# Fitting a minibinder to the ferric uptake regulation protein

How does a small protein grip a surface where arginines and lysines mingle with polar groups and exposed hydrophobic side chains? Charged and polar groups are comfortable in water, so a binder that covers them must replace the partners they lose while also matching the shape beneath. That is the problem at this site on the bacterial ferric uptake regulation protein, approached here with a helical minibinder of 91 residues.

All structures and outcomes below are computed predictions rather than measurements.

Target sequence: MLEVSKVGHEWFWERLDQYLAKSQLKHSKQRNFIIEEFLSMKTHVSAEELYSQLKSKDHNPGLATVYRTLNLLKDAALVDQKQFSDGKSVFEVMEPGAHHDHLICLICHKVIEFENEEIERLQEQVAKKYSFKLTKHSLELFGHCSDCQKAS

Starting binder sequence: SEKEMIARKALVEIVKLFYKYLGQGNYNEAYRRTAQSKEVKEVQKKYGMEDDDFDELLNEVDKKYQEYKKKYGDKADEMFLDFLKDYVKNN

Predicted starting complex, target first:
């Protein structure tokens, strides 16, 4: 019987199963628990945030298991990682067709996903000027969020 | 038992990685680098350990460090480095 969280992400679990089989890796109860919790959280989750959320649950995996699970998902191309200069990272599910335009705070590591039609239009204009056929893009804008500007 | 012997040998190799990385930085960096390293994956593969059993070894190192953090506070990294050094030397 499938868990409720698995029903919403069948493509994710199918691709994970394929990756595990291809890599000769077995299922892990702790890994699956971590993944279910990750999929239930909002976008852009750090390993530390995920670990903190898991600590209140019946299956309280160690921090090593959290790091290794997220790294496995990255190797399987199921999550994307944004790494900051201080070594901290946030992770996001790589949903097919999703935008990855982000405002990123260098202080608190807050990630704001955005979509702007005028930026999209300008990107197409640049592509036309250089005779490019665009297939994808990503845009990351780094700075300081309003909260961190007030704290300084 | 055979599983205990395998786990003990794997733990020695894991501790060597922790010792290496802790000597180059702080504990949190060493833990992250070890847990995500190619070398730790090779240790797991070498000994044929399942993920849950192998992750338990990594978590045992963290549990030991947390004891040092409680006892030594700001000196925990220094004292833990000495502990890891002795562990490697005696195994």
């Amino acid at each position: 019987m499938l868990e409720v969280s698995k029903v919403g992400h069948e493509w994710f679990w199918e691709r994970l199963d394929q990756y595990l089989a291809k890599s000769q890796l077995k299922h892990s109860k702790q890994r699956n628990f971590i993944i279910e919790e990750f999929l239930s959280m909002k976008t852009h989750v750090s390993a530390e945030e995920l670990y903190s959320q898991l600590k209140s649950k019946d299956h309280n995996p160690g921090l090593a298991t959290v790091y290794r699970t997220l790294n496995l998902l990255k190797d399987a191309a199921l999550v994307d990682q944004k790494q900051f200069s201080d070594g901290k990272s946030v992770f996001e599910v790589m949903e097919p067709g999703a935008h990855h335009d982000h405002l990123i705070c260098l202080i608190c590591h807050k990630v704001i996903e955005f979509e702007n039609e005028e930026i999209e239009r300008l990107q197409e204009q640049v592509a036309k000027k250089y005779s490019f056929k665009l297939t994808k893009h990503s845009l990351e804008l780094f700075g300081h969020c309003s909260d961190c500007q007030k704290a300084s | 038992s055979e599983k205990e012997m395998i786990a003990r040998k794997a733990l020695v190799e894991i501790v060597k990685l922790f010792y290496k990385y802790l000597g180059q930085g702080n504990y949190n960096e060493a833990y992250r680098r070890t847990a995500q390293s190619k070398e730790v994956k090779e240790v797991q593969k070498k000994y044929g350990m399942e993920d849950d059993d192998f992750d338990e070894l990594l978590n045992e190192v963290d549990k030991k460090y947390q004891e040092y953090k409680k006892k030594y506070g700001d000196k925990a990294d220094e004292m833990f480095l000495d502990f890891l050094k002795d562990y490697v030397k005696n195994n």

Mutations always refer to the binder, and each round builds on the best design so far.

## Round 1: D52F

Binder Asp52, in helix 4, rests against target Ser28 and hydrogen bonds to it. True or false: D52F would boost predicted affinity?

False; predicted affinity falls sharply, and the variant has no reliable bound structure. A likely reason is that phenylalanine brings a bulky ring that cannot replace the hydrogen bond.

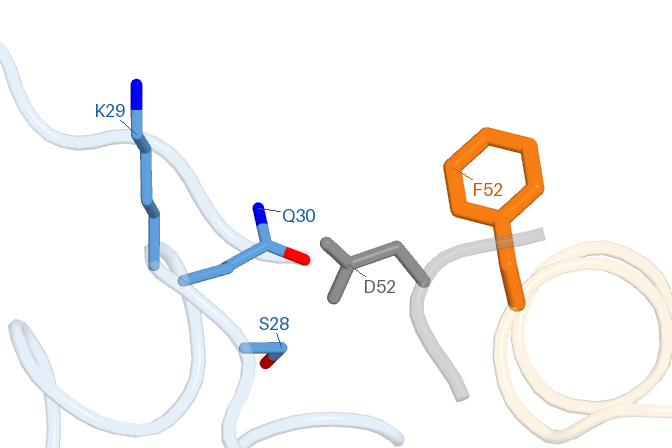
D52F near target Ser28, Lys29 and Gln30, with the old side chain gray, the new one orange and target residues blue. These views use one predicted model apiece and draw its polar contacts as dashes; the text goes by what most predictions agree on, which may be fewer bonds.

## Round 2: R32Q, Q36W, F54T

Binder Arg32 and Gln36, in helix 2, lie against target Tyr67, while binder Phe54, in helix 4, meets target Arg68. Does a variant with R32Q, Q36W and F54T lose or gain predicted affinity?

It loses a great deal, and its placement becomes uncertain. Packing may suffer on both helices, though no single mutation can be blamed.

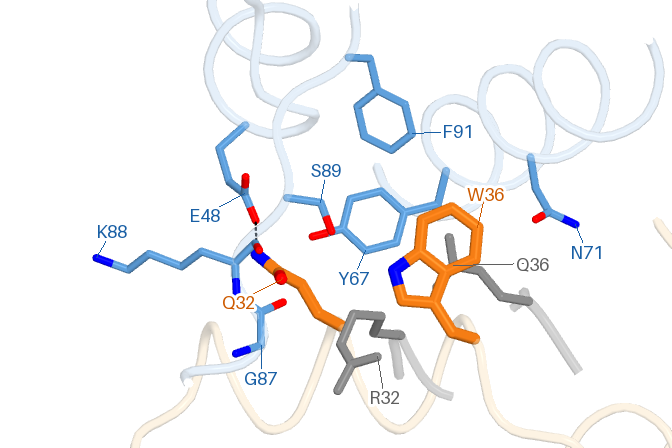
Q36W and R32Q, with target residues including Glu48, Tyr67 and Asn71.

## Round 3: V40D

Binder Val40, in helix 3, has no consistent contact with the target. Which is predicted to bind more tightly, the V40D variant or the starting design?

The starting design is. The variant cannot be placed with confidence, and contacts do not explain the loss. Perhaps a charge disturbs local packing that suits a hydrophobic side chain.

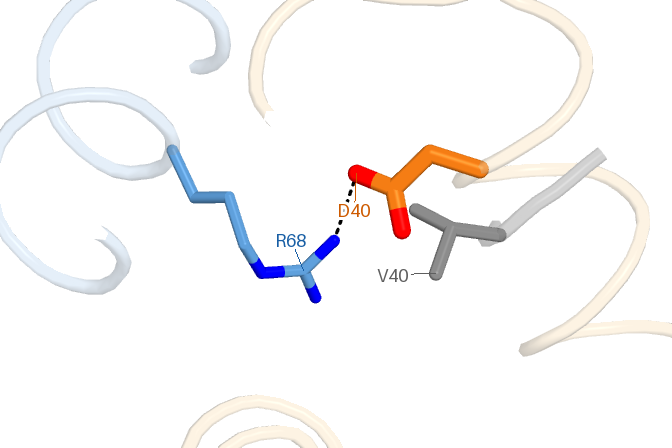
V40D beside target Arg68.

## Round 4: F54T, D55Y

Binder Phe54 leans on target Arg68. Its neighbor Asp55 forms a salt bridge with that arginine and touches target Thr65. Is it true that a variant with F54T and D55Y is predicted to bind about as well as the starting design?

No, it is predicted to bind far worse, and no convincing complex emerges. Removing both a ring and a negative charge plausibly leaves the arginine poorly accommodated.

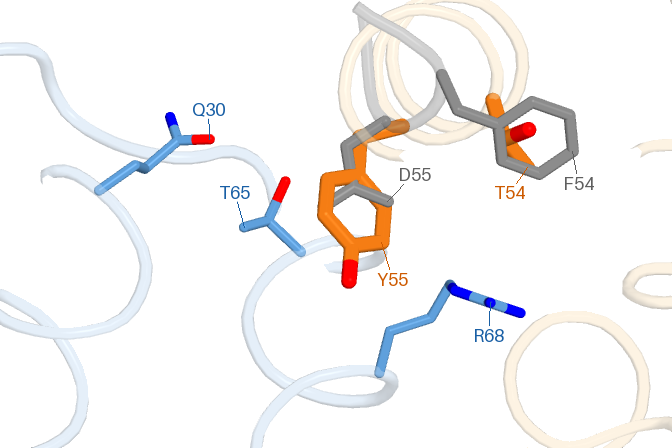
D55Y and F54T with target Gln30, Thr65 and Arg68.

## Round 5: Q36E, V40L

Binder Gln36 touches target Tyr67, whereas binder Val40 lacks a regular partner across the interface. Do Q36E and V40L together weaken or strengthen modelled binding?

They strengthen it greatly, and both are carried forward. Binder Glu36 only grazes target Asn71, and binder Leu40 just reaches target Arg68. The clearer gains are elsewhere: binder Asp62 settles against target Tyr51 and Gly62, and binder Gln66 hydrogen bonds to that tyrosine. The pair may help the whole binder seat better, but their contributions cannot be separated.

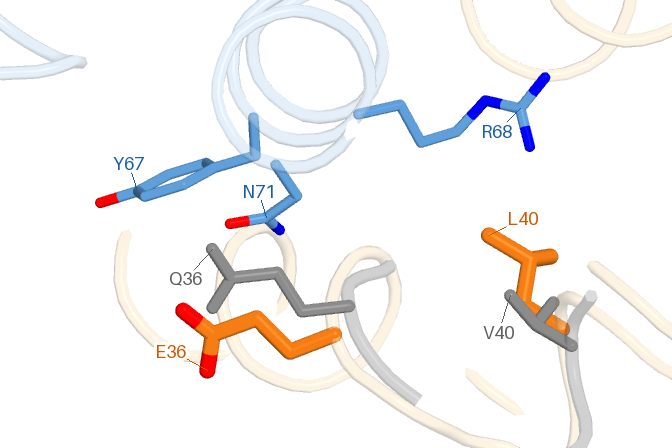
Q36E and V40L with target Tyr67, Arg68 and Asn71.

## Round 6: E36T, D55Y, D62T

Binder Glu36 brushes target Asn71, and binder Asp55 pairs with target Arg68. Farther along helix 4, binder Asp62 hydrogen bonds to target Tyr51. Should we expect E36T, D55Y and D62T to leave binding intact or change it?

The prediction changes much for the worse, with no dependable binding arrangement. Three carboxylates disappear at once, which probably suits this positively charged site poorly.

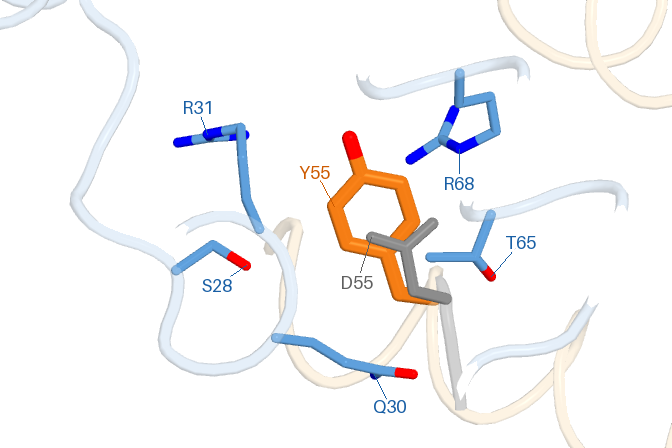
D55Y, overlaid on the earlier design's pose, near target Arg31, Thr65 and Arg68.

## Round 7: D52G, F54G, D55M

Binder Asp52 bonds to target Ser28, while binder Phe54 and Asp55 share target Arg68. True or false: D52G, F54G and D55M would raise computed affinity?

False; computed affinity drops steeply, and the binder's position is unresolved. Besides removing two charges and a ring, these mutations introduce two flexible glycines, which may loosen helix 4.

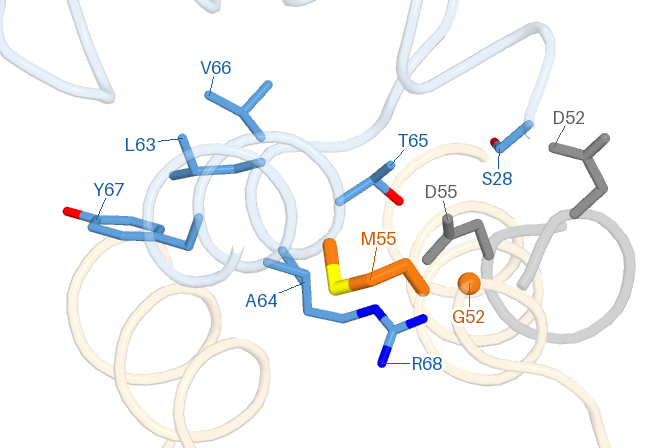
D55M and D52G, superimposed on the earlier design's pose, with target residues including Ser28, Thr65 and Arg68.

## Round 8: F54Q, N59S, D62W

Binder Asn59, in helix 4, hydrogen bonds to the target's Gln30, Thr65 and Gly62 backbone, and touches its Pro61. On either side, binder Phe54 meets target Arg68 and binder Asp62 meets target Tyr51 and Gly62. With F54Q, N59S and D62W, is predicted affinity lost or gained?

Much is lost, and no trustworthy complex remains to inspect. Serine may be too short for asparagine's bonds, tryptophan may crowd its neighbors, or the missing phenyl ring may matter.

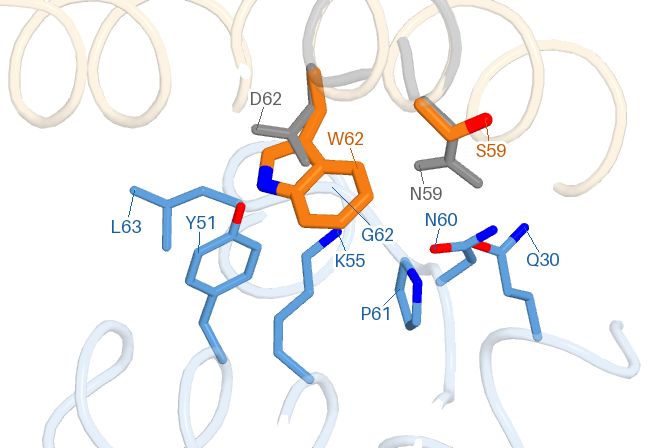
D62W and N59S, laid onto the earlier design's pose, near target Gln30, Tyr51, Pro61 and Gly62.

## Round 9: D52L

Binder Asp52 still touches and hydrogen bonds to target Ser28. Compare the D52L variant with the best design so far: which is expected to bind more tightly?

The best design so far is, by a wide margin. The variant finds no clear seat on the target. Leucine fares as phenylalanine did, suggesting that the trouble lies in losing aspartate's polar group rather than in adding a ring.

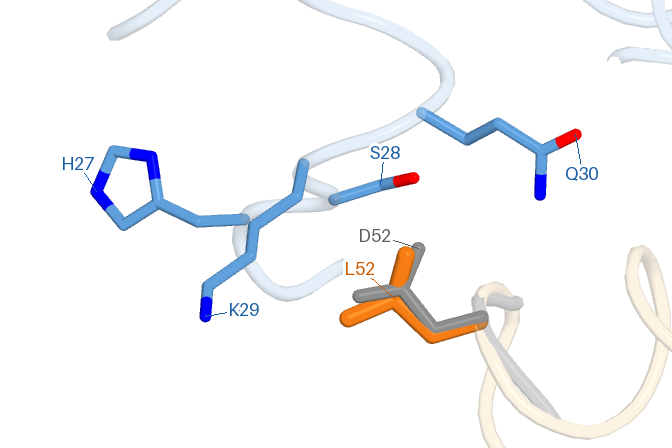
D52L, placed on the earlier design's pose, with target His27, Ser28, Lys29 and Gln30.

## Round 10: E36Y, D55L

Binder Glu36 skims target Asn71, and binder Asp55 engages target Thr65 and Arg68. Suppose someone claims that E36Y with D55L leaves predicted binding about equal. True or false?

False; predicted binding is far weaker, and the geometry is uncertain. Leucine resembles aspartate in shape but cannot form its salt bridge. That is a plausible cause, although the large tyrosine could contribute.

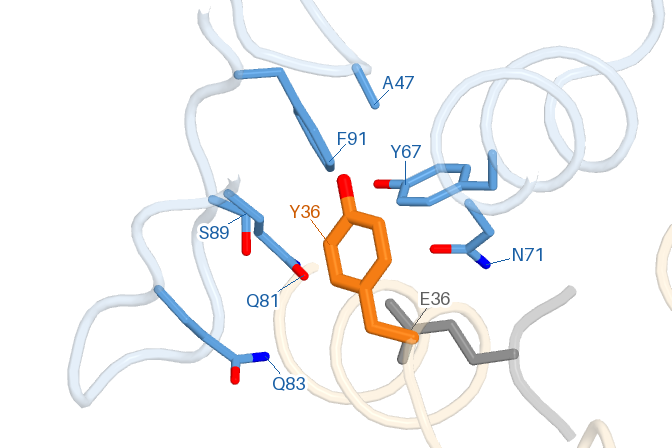
E36Y among target residues including Tyr67, Asn71 and Phe91.

## Round 11: E36A, N59L

Binder Glu36 has only its glancing contact with target Asn71, while binder Asn59 bonds to target Gln30, Thr65 and Gly62. Do E36A and N59L weaken or strengthen predicted binding?

They weaken it severely. Binder Ala36 still grazes target Asn71, and binder Leu59 keeps the contact with target Pro61, but the hydrogen bonds from position 59 vanish. This points toward N59L as the costly mutation, though it is not tested alone.

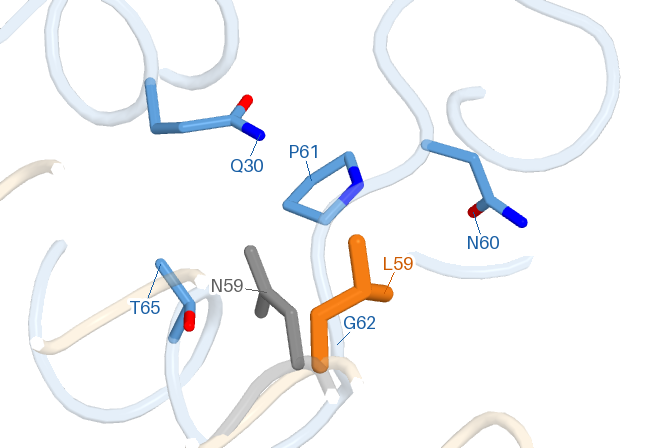
N59L with target Gln30, Asn60, Pro61, Gly62 and Thr65.

## Round 12: L58F

Binder Leu58, in helix 4, nestles against target Ala64 and Arg68. Should we expect L58F to preserve binding or alter it?

Expect a large change for the worse, with no well-defined complex. Both residues are hydrophobic, so shape is the likely issue: a broad, rigid ring may not fit where leucine does.

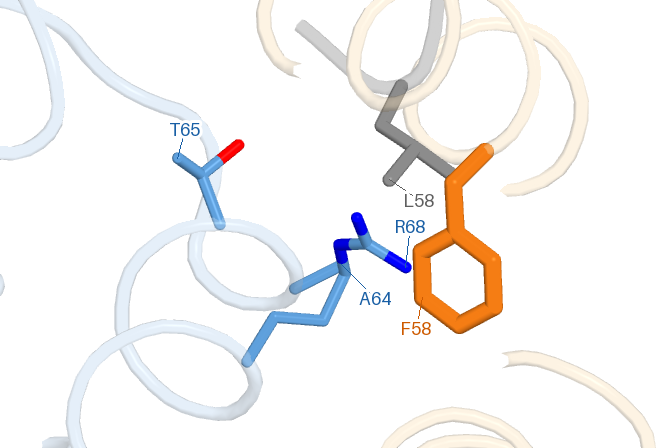
L58F beside target Ala64, Thr65 and Arg68.

## Round 13: Y31M

Binder Tyr31, in helix 2, covers target Leu63 and Ala64. True or false: Y31M would increase predicted affinity?

True, predicted affinity rises, and Y31M joins the best design so far. Binder Met31 touches the same residues. Elsewhere, binder Asp52 gains a hydrogen bond to the backbone of target Gln30, while binder Leu58 loses contact with target Arg68. A less bulky side chain may let the surfaces settle together more comfortably.

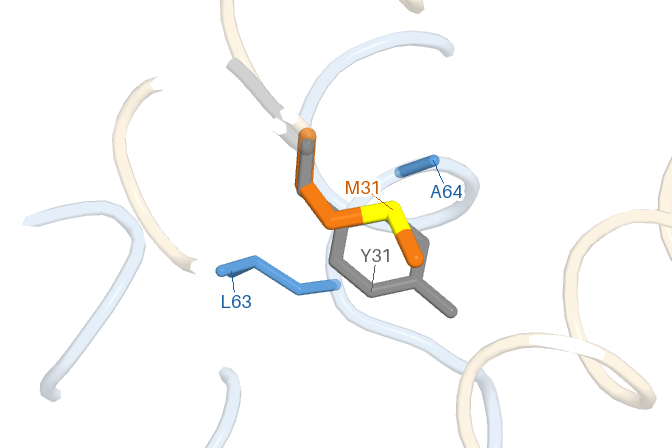
Y31M with target Leu63 and Ala64.

## Round 14: D55E, D62K

Binder Asp55 contacts target Thr65 and Arg68. Binder Asp62 now has a salt bridge with target Lys55, alongside its contacts with target Tyr51 and Gly62. Does combining D55E and D62K lose or gain computed affinity?

It loses heavily, leaving the bound structure in doubt. The new lysine probably repels target Lys55. Glutamate keeps the charge at binder position 55, but its extra length could also disturb the fit.

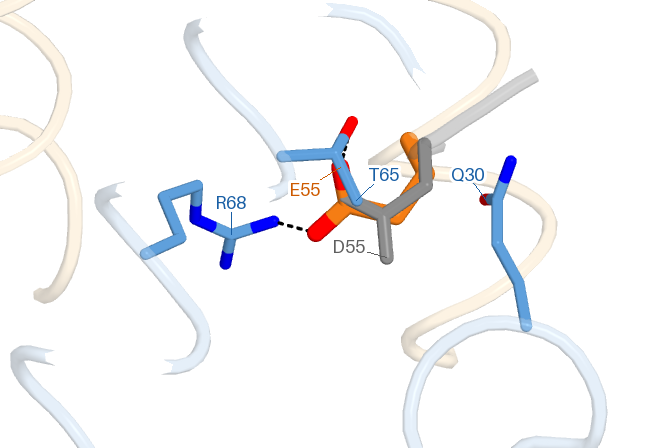
D55E near target Gln30, Thr65 and Arg68.

## Round 15: A35L, D51P, D52I

Binder Ala35, in helix 2, touches target Ala64. In helix 4, binder Asp51 forms salt bridges with target Arg31 and Arg68, and binder Asp52 bonds to target Ser28 and the backbone just beyond it. Which is predicted to hold more tightly, the best design so far or a variant with A35L, D51P and D52I?

The best design so far wins easily, and the variant has no credible placement. Lost salt bridges and hydrogen bonds, crowding by leucine and backbone strain from proline are all possible causes.

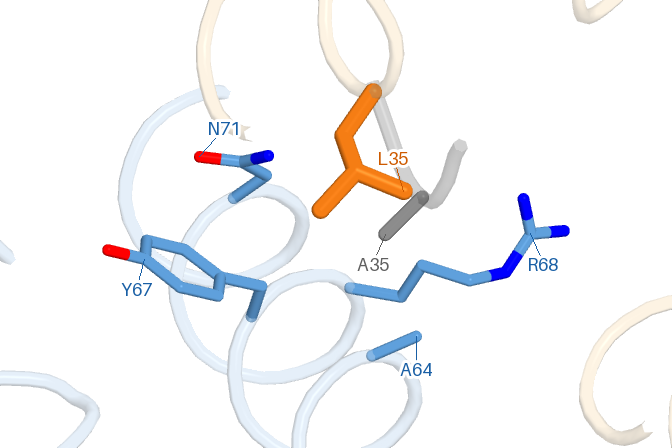
A35L with target Ala64, Tyr67, Arg68 and Asn71.

## Round 16: M31A, E56D, E60L

Binder Met31 rests on target Leu63 and Ala64. In helix 4, binder Glu56 scarcely reaches target Gln30, and binder Glu60 has no lasting target contact. True or false: M31A, E56D and E60L leave predicted binding about the same?

False; the variant is predicted to bind better, and all three mutations are kept. Binder Ala31 retains methionine's partners, binder Asp56 hydrogen bonds to target Gln30, and binder Leu60 still lacks a steady contact. Binder Asp62 also gains a bond to the backbone of target Leu63. Shorter side chains may permit a closer fit, but no one mutation can take the credit.

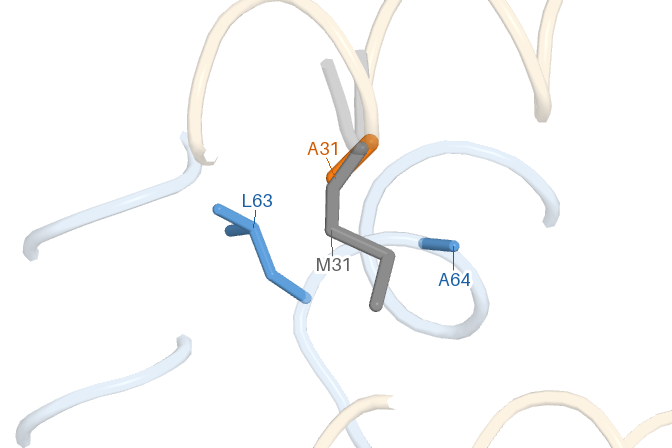
M31A beside target Leu63 and Ala64.

## Round 17: N28T

Binder Asn28, in helix 2, lies against target Leu63. Should we expect N28T to leave binding intact or change it?

Predicted binding stays about level, so asparagine is retained. Binder Thr28 touches target Leu63 and also target Glu48. Either small polar residue appears adequate here, and the added contact brings no evident benefit.

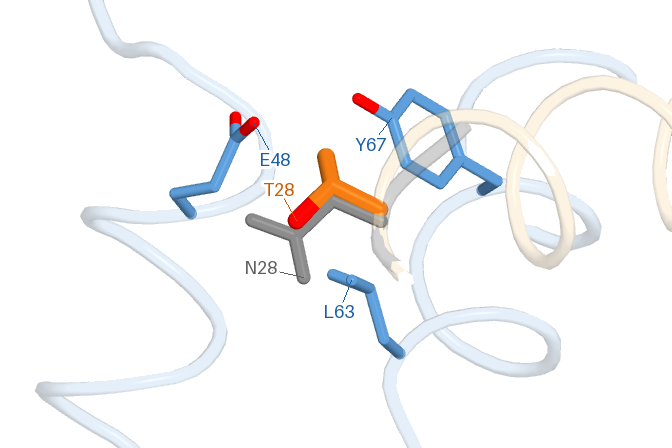
N28T with target Glu48, Leu63 and Tyr67.

## What this target wants from a binder

The best design overall comes from round 16. It carries Y31A, Q36E, V40L, E56D and E60L, has a confidently modelled interface, and is predicted to bind far better than the start.

Final binder sequence: SEKEMIARKALVEIVKLFYKYLGQGNYNEAARRTAESKELKEVQKKYGMEDDDFDDLLNLVDKKYQEYKKKYGDKADEMFLDFLKDYVKNN

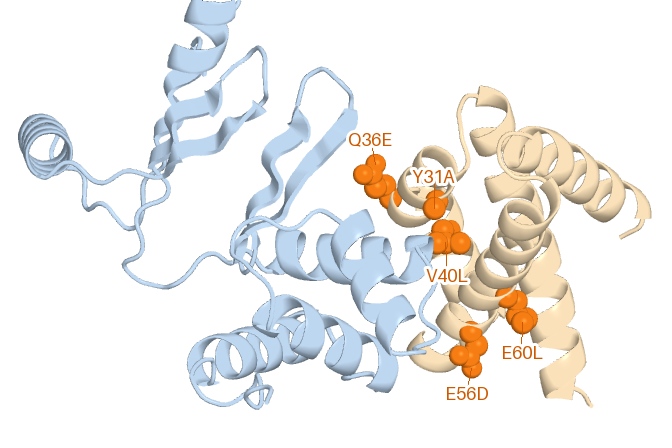
The final complex, with the target pale blue, the binder pale orange and side chains that differ from the start as orange spheres.

The predictions favor a binder whose helix 4 presents short acidic and polar side chains. Its Asp51 pairs with target Arg31 and Arg68, its Asp55 with target Arg68, and its Asp62 with target Lys55. Binder Asp52, Asp56 and Asn59 supply hydrogen bonds around target Gln30. The evidence is most direct for Asp52, since the others change only in combinations. Binder Gln44, Glu50 and Gln66 add polar contacts with target Arg68, Lys26 and Tyr51, respectively, but are never varied.

For packing, the predictions favor modest size around target Leu63 and Ala64: alanine at binder positions 31 and 35, and leucine at 58. Binder Leu40 and Phe54 offer hydrophobic surfaces to target Arg68, while binder Arg32 lies against target Tyr67.

On the binder, they disfavor hydrophobic replacements for Asp52, aspartate at 40, phenylalanine at 58, and combinations that strip helix 4 of its interface charges or hydrogen bonds.